Mutating a minibinder against a putative methyltransferase from Ilumatobacter

The target, a putative methyltransferase from Ilumatobacter, is shown in whole or in part by this sequence: MPQGLRVAESPTGAGRGVFATQPFAAGDEIERCPMLIAEEGNEEELEAGAVGYVFGWGDGQTALALGYGSLYNHSYSPNATTLETKDELVITATRDIAVGEEIYINYMGTAQEGVWFEVLD

The starting binder: MSEFKRALLRFLQDIIKNQDDYTYAKVVRKFREFKEEAEETYNMSEDEKEYLEYHRKKLWEYFKGRRR

Predicted structure:
């Protein structure tokens, strides 16, 4: 069981979320989540089975975060960030988090920019 | 511009134009199919191979994220 964390209904209406049951200081590791990485060729099947919960992983891979890793809700002003290692998603506080606070990460990464290539007619 | 580079840019344009139809995993599969076909179709120079890899990385960055 992840320490200092509880899964509960999010007041935002986003379904379940992850909440602190102990304080975390900025820079603290919150959770180290093992990743269930789809075998090559099964990426779309994992996505279909876990719609909305999967991560893009490594170089062209798809993975489901274990522990509570796939349950953190999204914010553009998150209080935590993610670090990808070979086979773990590491959740780290970016600011102090009080007991009872919901923990958010940013789902979107850099995908919001316009195109990077010359558009042909 | 080479026929290969033009084909790649048109592939990217089509993917981005229809991006709501694509997940990360689907984009990865579509790109790999394009790459295999391109390797059979074109005699790619080293410059063109680097061009392909550059755009692969950018395409992954564009679509890689937790949820879609």
């Amino acid at each position: 069981m992840p320490q200092g964390l509880r899964v509960a209904e999010s007041p935002t209406g986003a379904g379940r979320g992850v909440f602190a049951t102990q304080p975390f200081a900025a820079g603290d590791e919150i959770e180290r989540c093992p990743m269930l990485i789809a075998e090559e060729g099964n990426e779309e099947e994992l996505e279909a089975g876990a719609v909305g919960y999967v991560f893009g992983w490594g170089d062209g891979q798809t993975a489901l975060a274990l522990g509570y890793g796939s349950l953190y809700n999204h914010s553009y002003s998150p209080n935590a960030t993610t670090l990808e290692t070979k086979d773990e998603l590491v959740i780290t506080a970016t600011r102090d988090i009080a007991v009872g606070e919901e923990i958010y990460i940013n789902y979107m990464g850099t995908a919001q920019e316009g195109v990077w290539f010359e558009v042909l007619d | 511009m080479s026929e290969f580079k033009r084909a790649l840019l048109r592939f990217l344009q089509d993917i981005i134009k229809n991006q709501d139809d694509y997940t990360y995993a689907k984009v990865v599969r579509k790109f790999r199919e394009f790459k295999e076909e391109a390797e059979e179709t074109y005699n790619m120079s080293e410059d063109e191979k680097e061009y392909l890899e550059y755009h692969r990385k950018k395409l992954w960055e564009y679509f890689k994220g937790r949820r879609r």

All structures and binding outcomes here are computed predictions, and none has been measured.

The first mutant has threonine in place of Ala25, which lies against the target's Glu43, Glu44 and Glu47, and arginine in place of Trp60, which touches the target's Asp59 and Gly60. It is a poorer predicted binder. No reliable pose emerges, so the contacts offer no explanation.

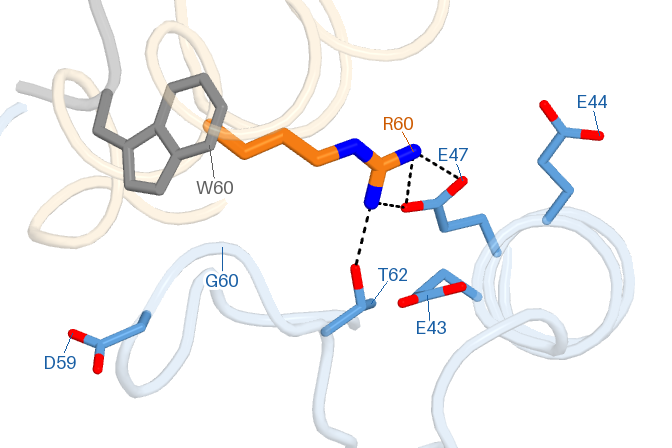
Arginine in place of Trp60 near target Asp59 and Gly60, with the old side chain gray, the new one orange and target residues blue. In every panel, a dashed line is a polar contact in that particular model; the text follows the consensus of the predictions, so the two can differ.

In the binder's third helix, phenylalanine goes in place of Leu59, which rests on the target's Trp116, and glutamine in place of Glu61, which has no steady partner. The pair is computed to be unfavorable. Phe59 still meets Trp116, but the binder's Leu12 no longer does, perhaps because the ring crowds it.

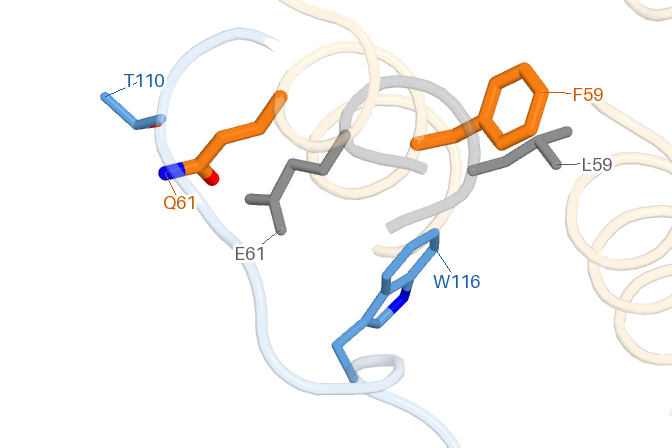
Phenylalanine in place of Leu59 and glutamine in place of Glu61, with target Thr110 and Trp116.

Next come aspartate in place of Glu48 and leucine in place of Lys49, two third-helix residues without steady target contacts. The mutations are predicted to be tolerated, with no real gain, and are not kept. Neither new side chain engages the target, which probably explains the indifference.

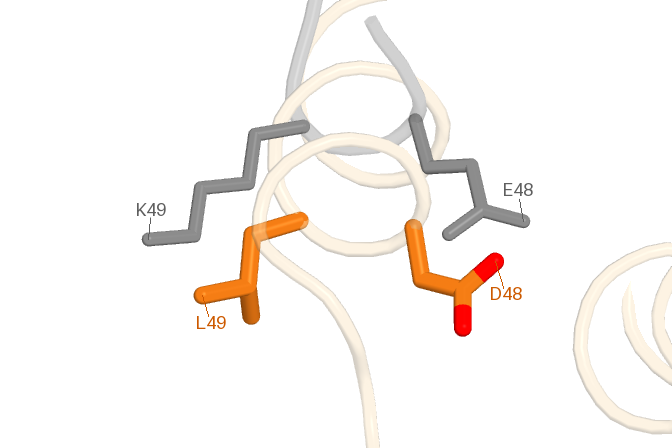
Aspartate in place of Glu48 and leucine in place of Lys49, with no target residue close enough to draw.

Histidine in place of Leu9, which lies on the target's Phe117 and Leu120 from the first helix, is paired with proline in place of Arg66, a tail residue touching the target's Phe55, Ser70, Tyr72 and Tyr107. This mutant is a better predicted binder and becomes the running best. His9 hydrogen-bonds to the backbone of target Glu118, while Pro66 sits against the aromatic Tyr53, Phe55 and Tyr107. The new bond or a stiffer tail could each contribute.

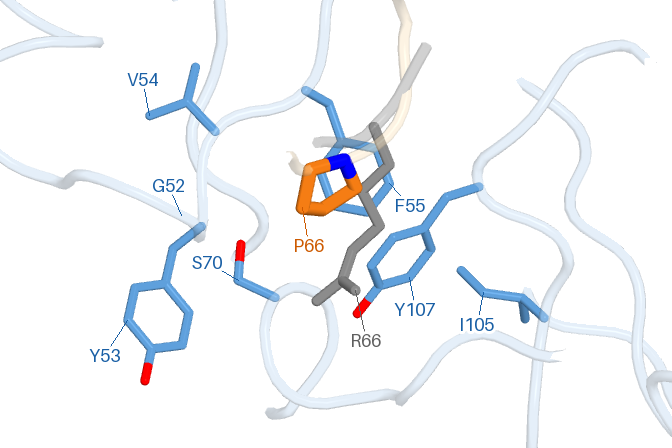
Proline in place of Arg66, with target Tyr53, Phe55 and Tyr107.

The next mutant carries glycine in place of Ala25, beside the target's glutamates, and alanine in place of Arg67, which now only grazes the target's Gly52 and Met108. The result is computed to be unfavorable. Ala67 finds the target's Phe55 and Tyr107, but Gly25 loses the packing on Glu43 and Glu44 and may also loosen the second helix.

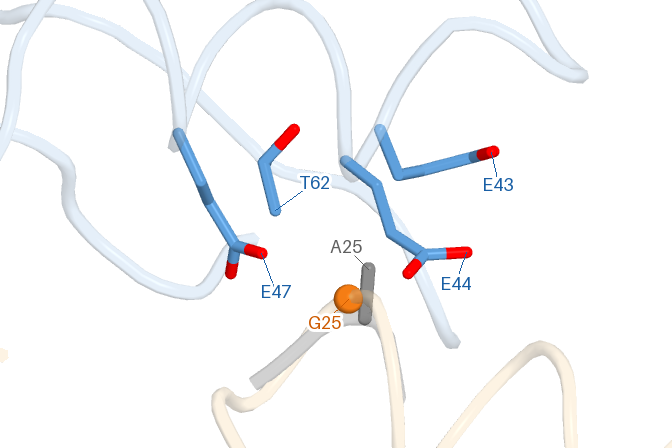
Glycine in place of Ala25, with target Glu43, Glu44 and Glu47.

Isoleucine in place of Pro66 alters the residue lying against the target's three aromatic rings. The mutation is predicted to be damaging. Ile66 only brushes target Gly56 and Tyr107, suggesting that proline's shape matters more than hydrophobicity alone.

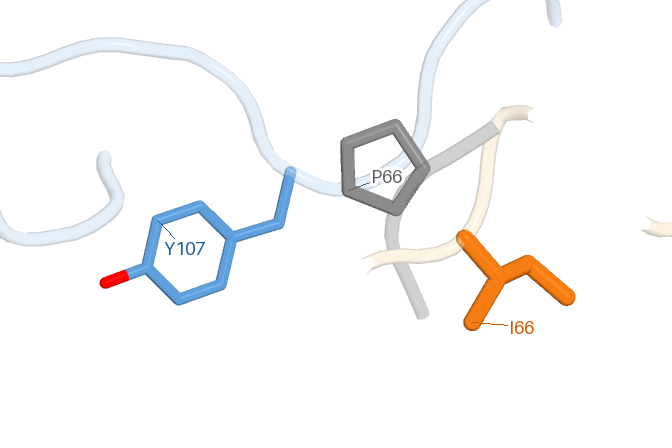
Isoleucine in place of Pro66 near target Tyr107, with the old binder laid onto the new pose.

Lysine in place of Gln13 changes a first-helix residue that contacts the target's Phe117, Val119 and Leu120. Predicted binding is about the same, and Gln13 stays. Lys13 keeps a hydrogen bond to the Leu120 backbone and adds one to Asp121, but leaves Phe117 and Val119, so gains and losses may cancel.

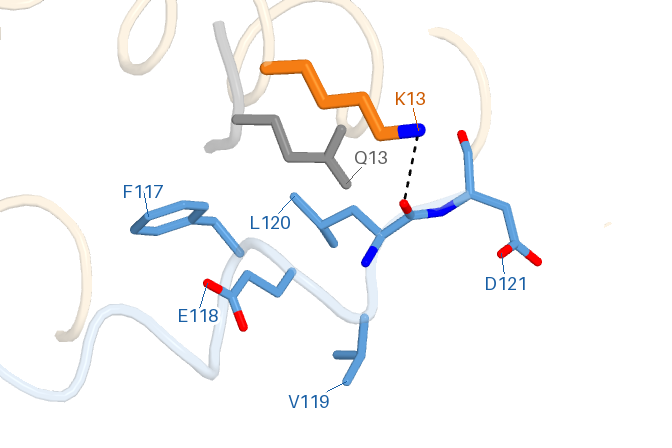
Lysine in place of Gln13, with target Phe117 through Asp121.

Leucine returns in place of His9, the partner of target Glu118, together with glycine in place of Lys58, which lies on target Trp116. This is a much poorer predicted binder. The Glu118 hydrogen bond disappears, and Gly58 scarcely reaches Trp116. Glycine may also weaken the third helix, though the two effects cannot be separated.

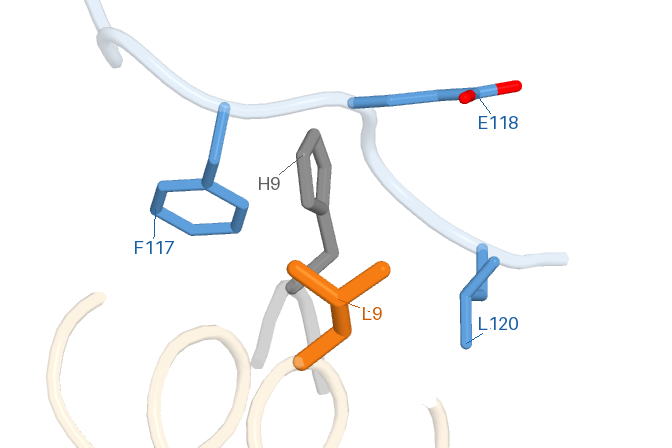
Leucine in place of His9, with target Phe117, Glu118 and Leu120.

Tryptophan in place of Arg67 puts a large ring where the tail lightly touches target Gly52 and Met108. It is computed to be strongly unfavorable. Trp67 lies on the target's Phe55 and Tyr107, but the binder's Tyr24 and Ala25 lose their backbone bonds to Glu47. Accommodating the ring may displace the rest of the binder.

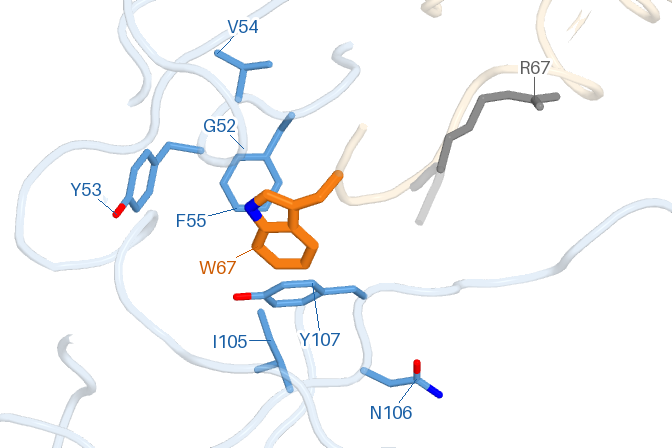
Tryptophan in place of Arg67 near target Phe55 and Tyr107, with the old binder laid onto the new pose.

Arginine in place of Trp60, which hydrogen-bonds to the target's Asp59, is now tried alone. It is predicted to be advantageous and joins the running best. Arg60 forms a salt bridge with Asp59, taking over from the binder's Arg32. A positive charge here plausibly suits that carboxylate better than a neutral indole does.

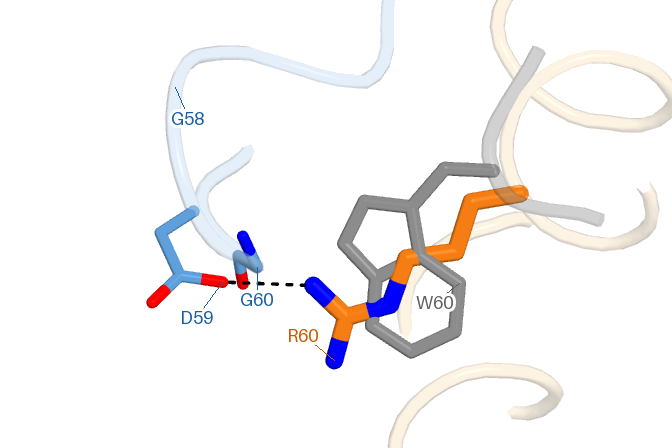
Arginine in place of Trp60, with target Gly58, Asp59 and Gly60.

Phenylalanine in place of Ala25, next to target Glu43 and Glu44, comes with tyrosine in place of Arg67, still in slight contact with Gly52 and Met108. The mutant is a far poorer predicted binder. Phe25 stays by the glutamates and Tyr67 reaches target Glu47 and Val54, but backbone bonds to Glu47, Gly56 and Gly109 are lost. Either ring may be too bulky.

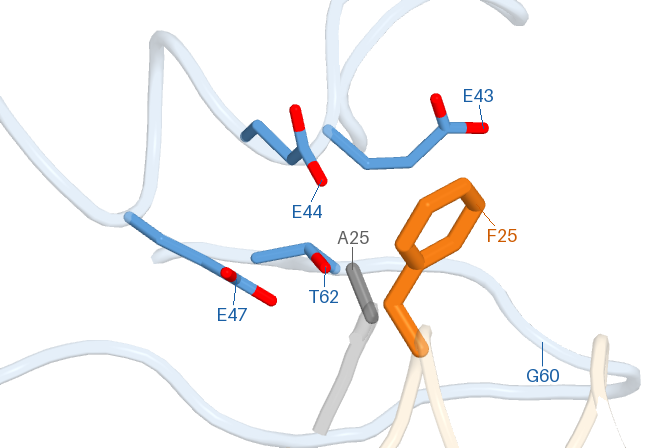
Phenylalanine in place of Ala25, with target Glu43, Glu44 and Glu47.

Lysine in place of Gln13, on the target's Phe117, Val119 and Leu120, is then combined with isoleucine in place of Pro66, on its aromatic patch. The combination is computed to be unfavorable. Lys13 holds only Leu120, and Ile66 gives up Tyr53 while gaining Ile105. The earlier single mutants make isoleucine the likelier cause.

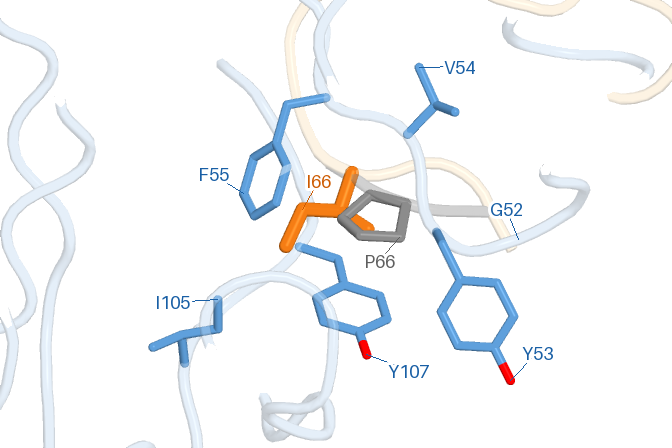
Isoleucine in place of Pro66, with target Tyr53, Phe55, Ile105 and Tyr107.

Another mutant has leucine in place of Tyr24, a loop residue contacting target Glu47, Gly56 and Gly60, and glutamate in place of Lys64, which touches Gly56 and forms a salt bridge with Glu84. It is predicted to be severely damaging. The model yields no trustworthy pose, but leucine lacks the hydrogen-bonding hydroxyl, and Glu64 would be expected to repel the target's Glu84.

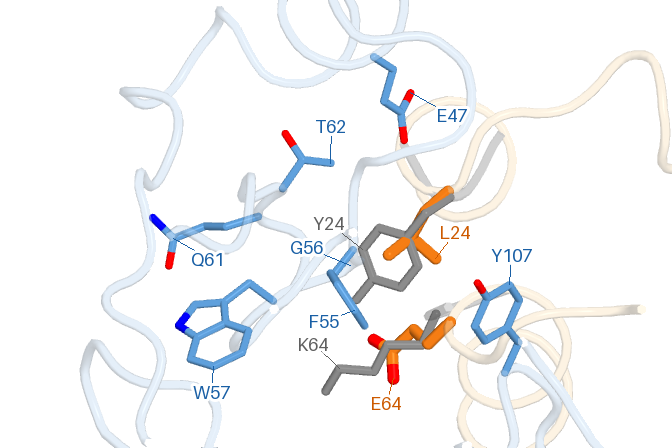
Leucine in place of Tyr24 and glutamate in place of Lys64, laid onto the earlier pose, with target Glu47, Gly56 and Trp57.

Serine in place of Glu61 changes a residue whose backbone now hydrogen-bonds to the target's Gly109. The mutation is computed to be highly unfavorable. Ser61 has no steady contact, the pose shifts, and the binder's Thr23 and Tyr24 lose their hold on Glu47. Since the original bond uses only backbone atoms, the cause may be indirect, such as serine's weaker preference for a helix.

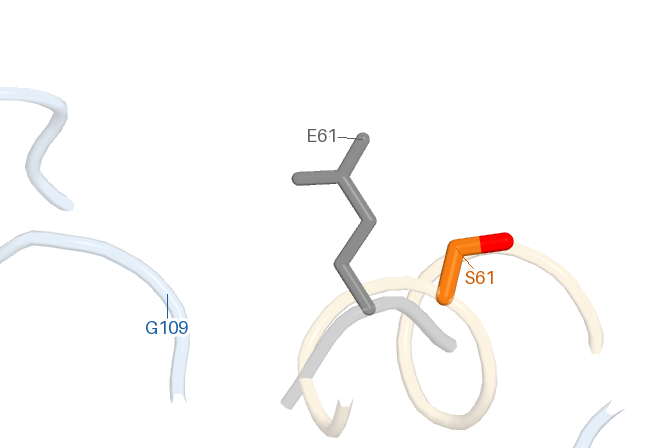
Serine in place of Glu61, with target Gly109.

Lysine in place of Arg32 alters a second-helix residue that currently has no steady target partner. It is predicted to be neutral and is not carried forward. Lys32 likewise makes no lasting contact and preserves the charge.

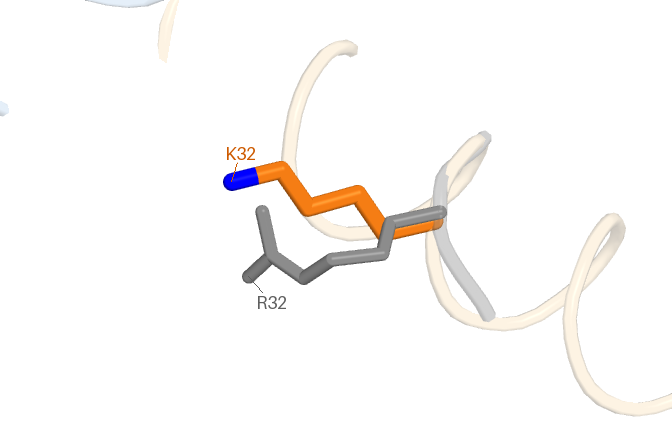
Lysine in place of Arg32, with no target residue near enough to draw.

Threonine in place of Ala25, which touches target Glu43 and Glu44 and bonds to Glu47 through its backbone, now appears alone. This is a better predicted binder and the new running best. Thr25 hydrogen-bonds to the target's Thr62 and the Gly60 backbone, while neighboring Tyr24 settles on Trp57 and bonds to the Gly58 backbone. A small hydroxyl side chain seems to suit this polar spot, despite lost bonds to Glu47. Thr25 and Arg60 fared poorly together in the starting design, so their benefit apparently depends on His9, Pro66 or both.

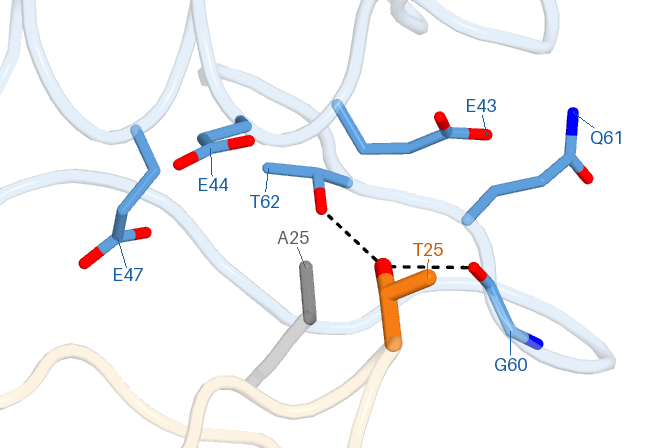
Threonine in place of Ala25, with target Glu43, Gly60 and Thr62.

Asparagine in place of Glu61, now only skimming target Tyr107 through Gly109, accompanies arginine in place of Lys64, the partner of Gly56 and Glu84. The pair is computed to be unfavorable. Arg64 keeps the salt bridge and adds a bond to target Thr82, and Asn61 remains marginal. The binder's Tyr24 leaves Trp57 and Thr25 leaves Gly60, which may account for the cost.

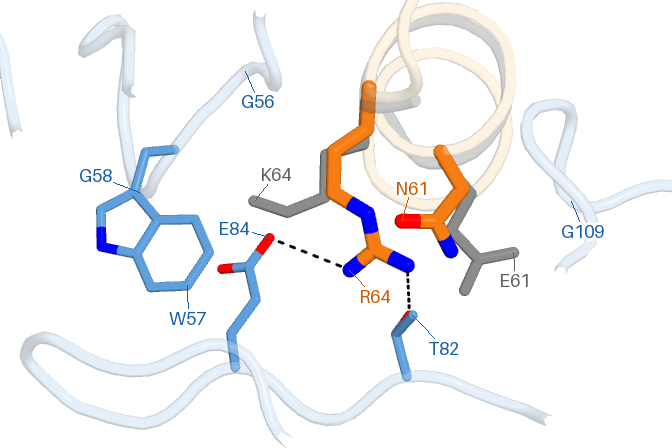
Arginine in place of Lys64 and asparagine in place of Glu61, with target Gly56, Thr82, Glu84 and Gly109.

Alanine in place of Arg68 shortens the binder's terminal residue, which hydrogen-bonds to the target's Gly52, Ser70, Asn73 and Tyr107 and lies against Tyr53. The mutation is predicted to be very damaging. Ala68 retains only a faint touch on Gly52, suggesting that arginine's reach and multiple hydrogen-bond donors anchor the tail.

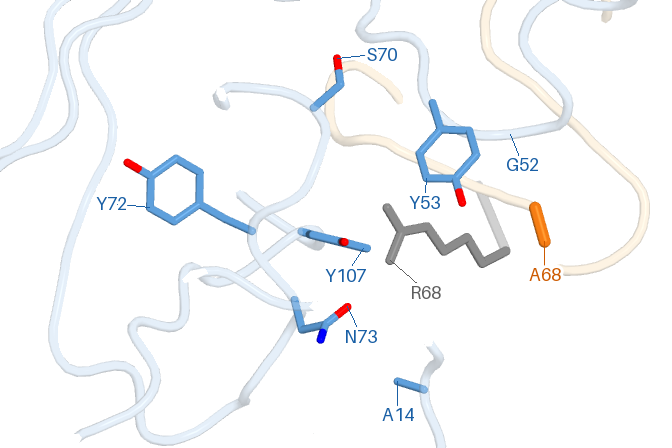
Alanine in place of Arg68, with target Gly52, Ser70, Asn73 and Tyr107.

Isoleucine in place of Pro66, still against target Tyr53, Phe55 and Tyr107, is tried in this newer background. It gives a much poorer predicted binder. Ile66 makes just a backbone bond to Tyr107, the pose shifts, and the binder's Tyr24 and Thr25 lose their bonds to Gly58 and Gly60. Proline probably helps position the whole binder.

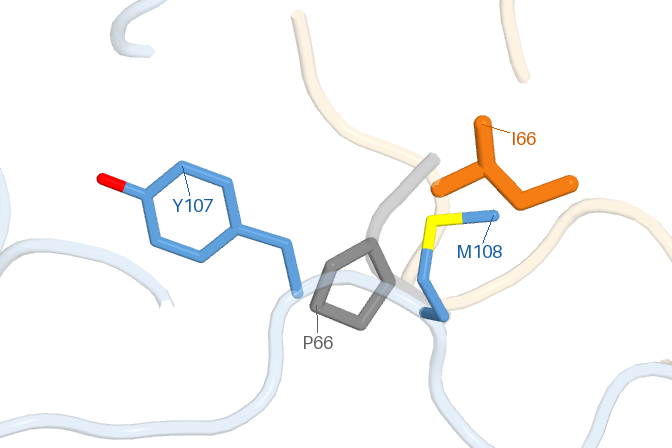
Isoleucine in place of Pro66 near target Tyr107 and Met108, with the old binder laid onto the new pose.

The best design overall carries His9, Thr25, Arg60 and Pro66, and is a far better predicted binder than the start, with a confidently modelled interface: MSEFKRALHRFLQDIIKNQDDYTYTKVVRKFREFKEEAEETYNMSEDEKEYLEYHRKKLREYFKGPRR

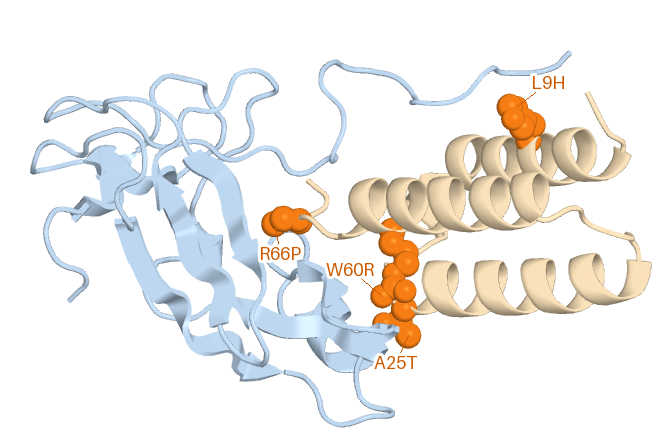
The whole final complex, with the target pale blue, the binder pale orange and side chains that differ from the start as orange spheres.

The predictions favor a binder that holds several parts of this target at once. At the aromatic patch of Tyr53, Phe55 and Tyr107, they favor proline at binder position 66, with arginine at 68 supplying hydrogen bonds. The target's Asp59 and Glu84 suit positive side chains, arginine at 60 and lysine at 64. Along its Gly56 to Thr62 stretch, the preferred partners are tyrosine at 24 and a small hydroxyl, threonine, at 25. The target's Trp116 to Leu120 segment is covered by the binder's Leu12, Gln13, Ile16, Lys58, Leu59 and Tyr62, with His9 bonding to the backbone, though the gain from histidine was never isolated.

The predictions disfavor isoleucine at binder position 66, tryptophan at 67, alanine at 68 and serine at 61. On the weaker evidence of paired mutations, they also argue against glycine at 25 or 58, a large ring at 25 or 59, and a negative charge at 64. Changes at positions without steady contacts, such as 32, 48 and 49, are predicted to offer little.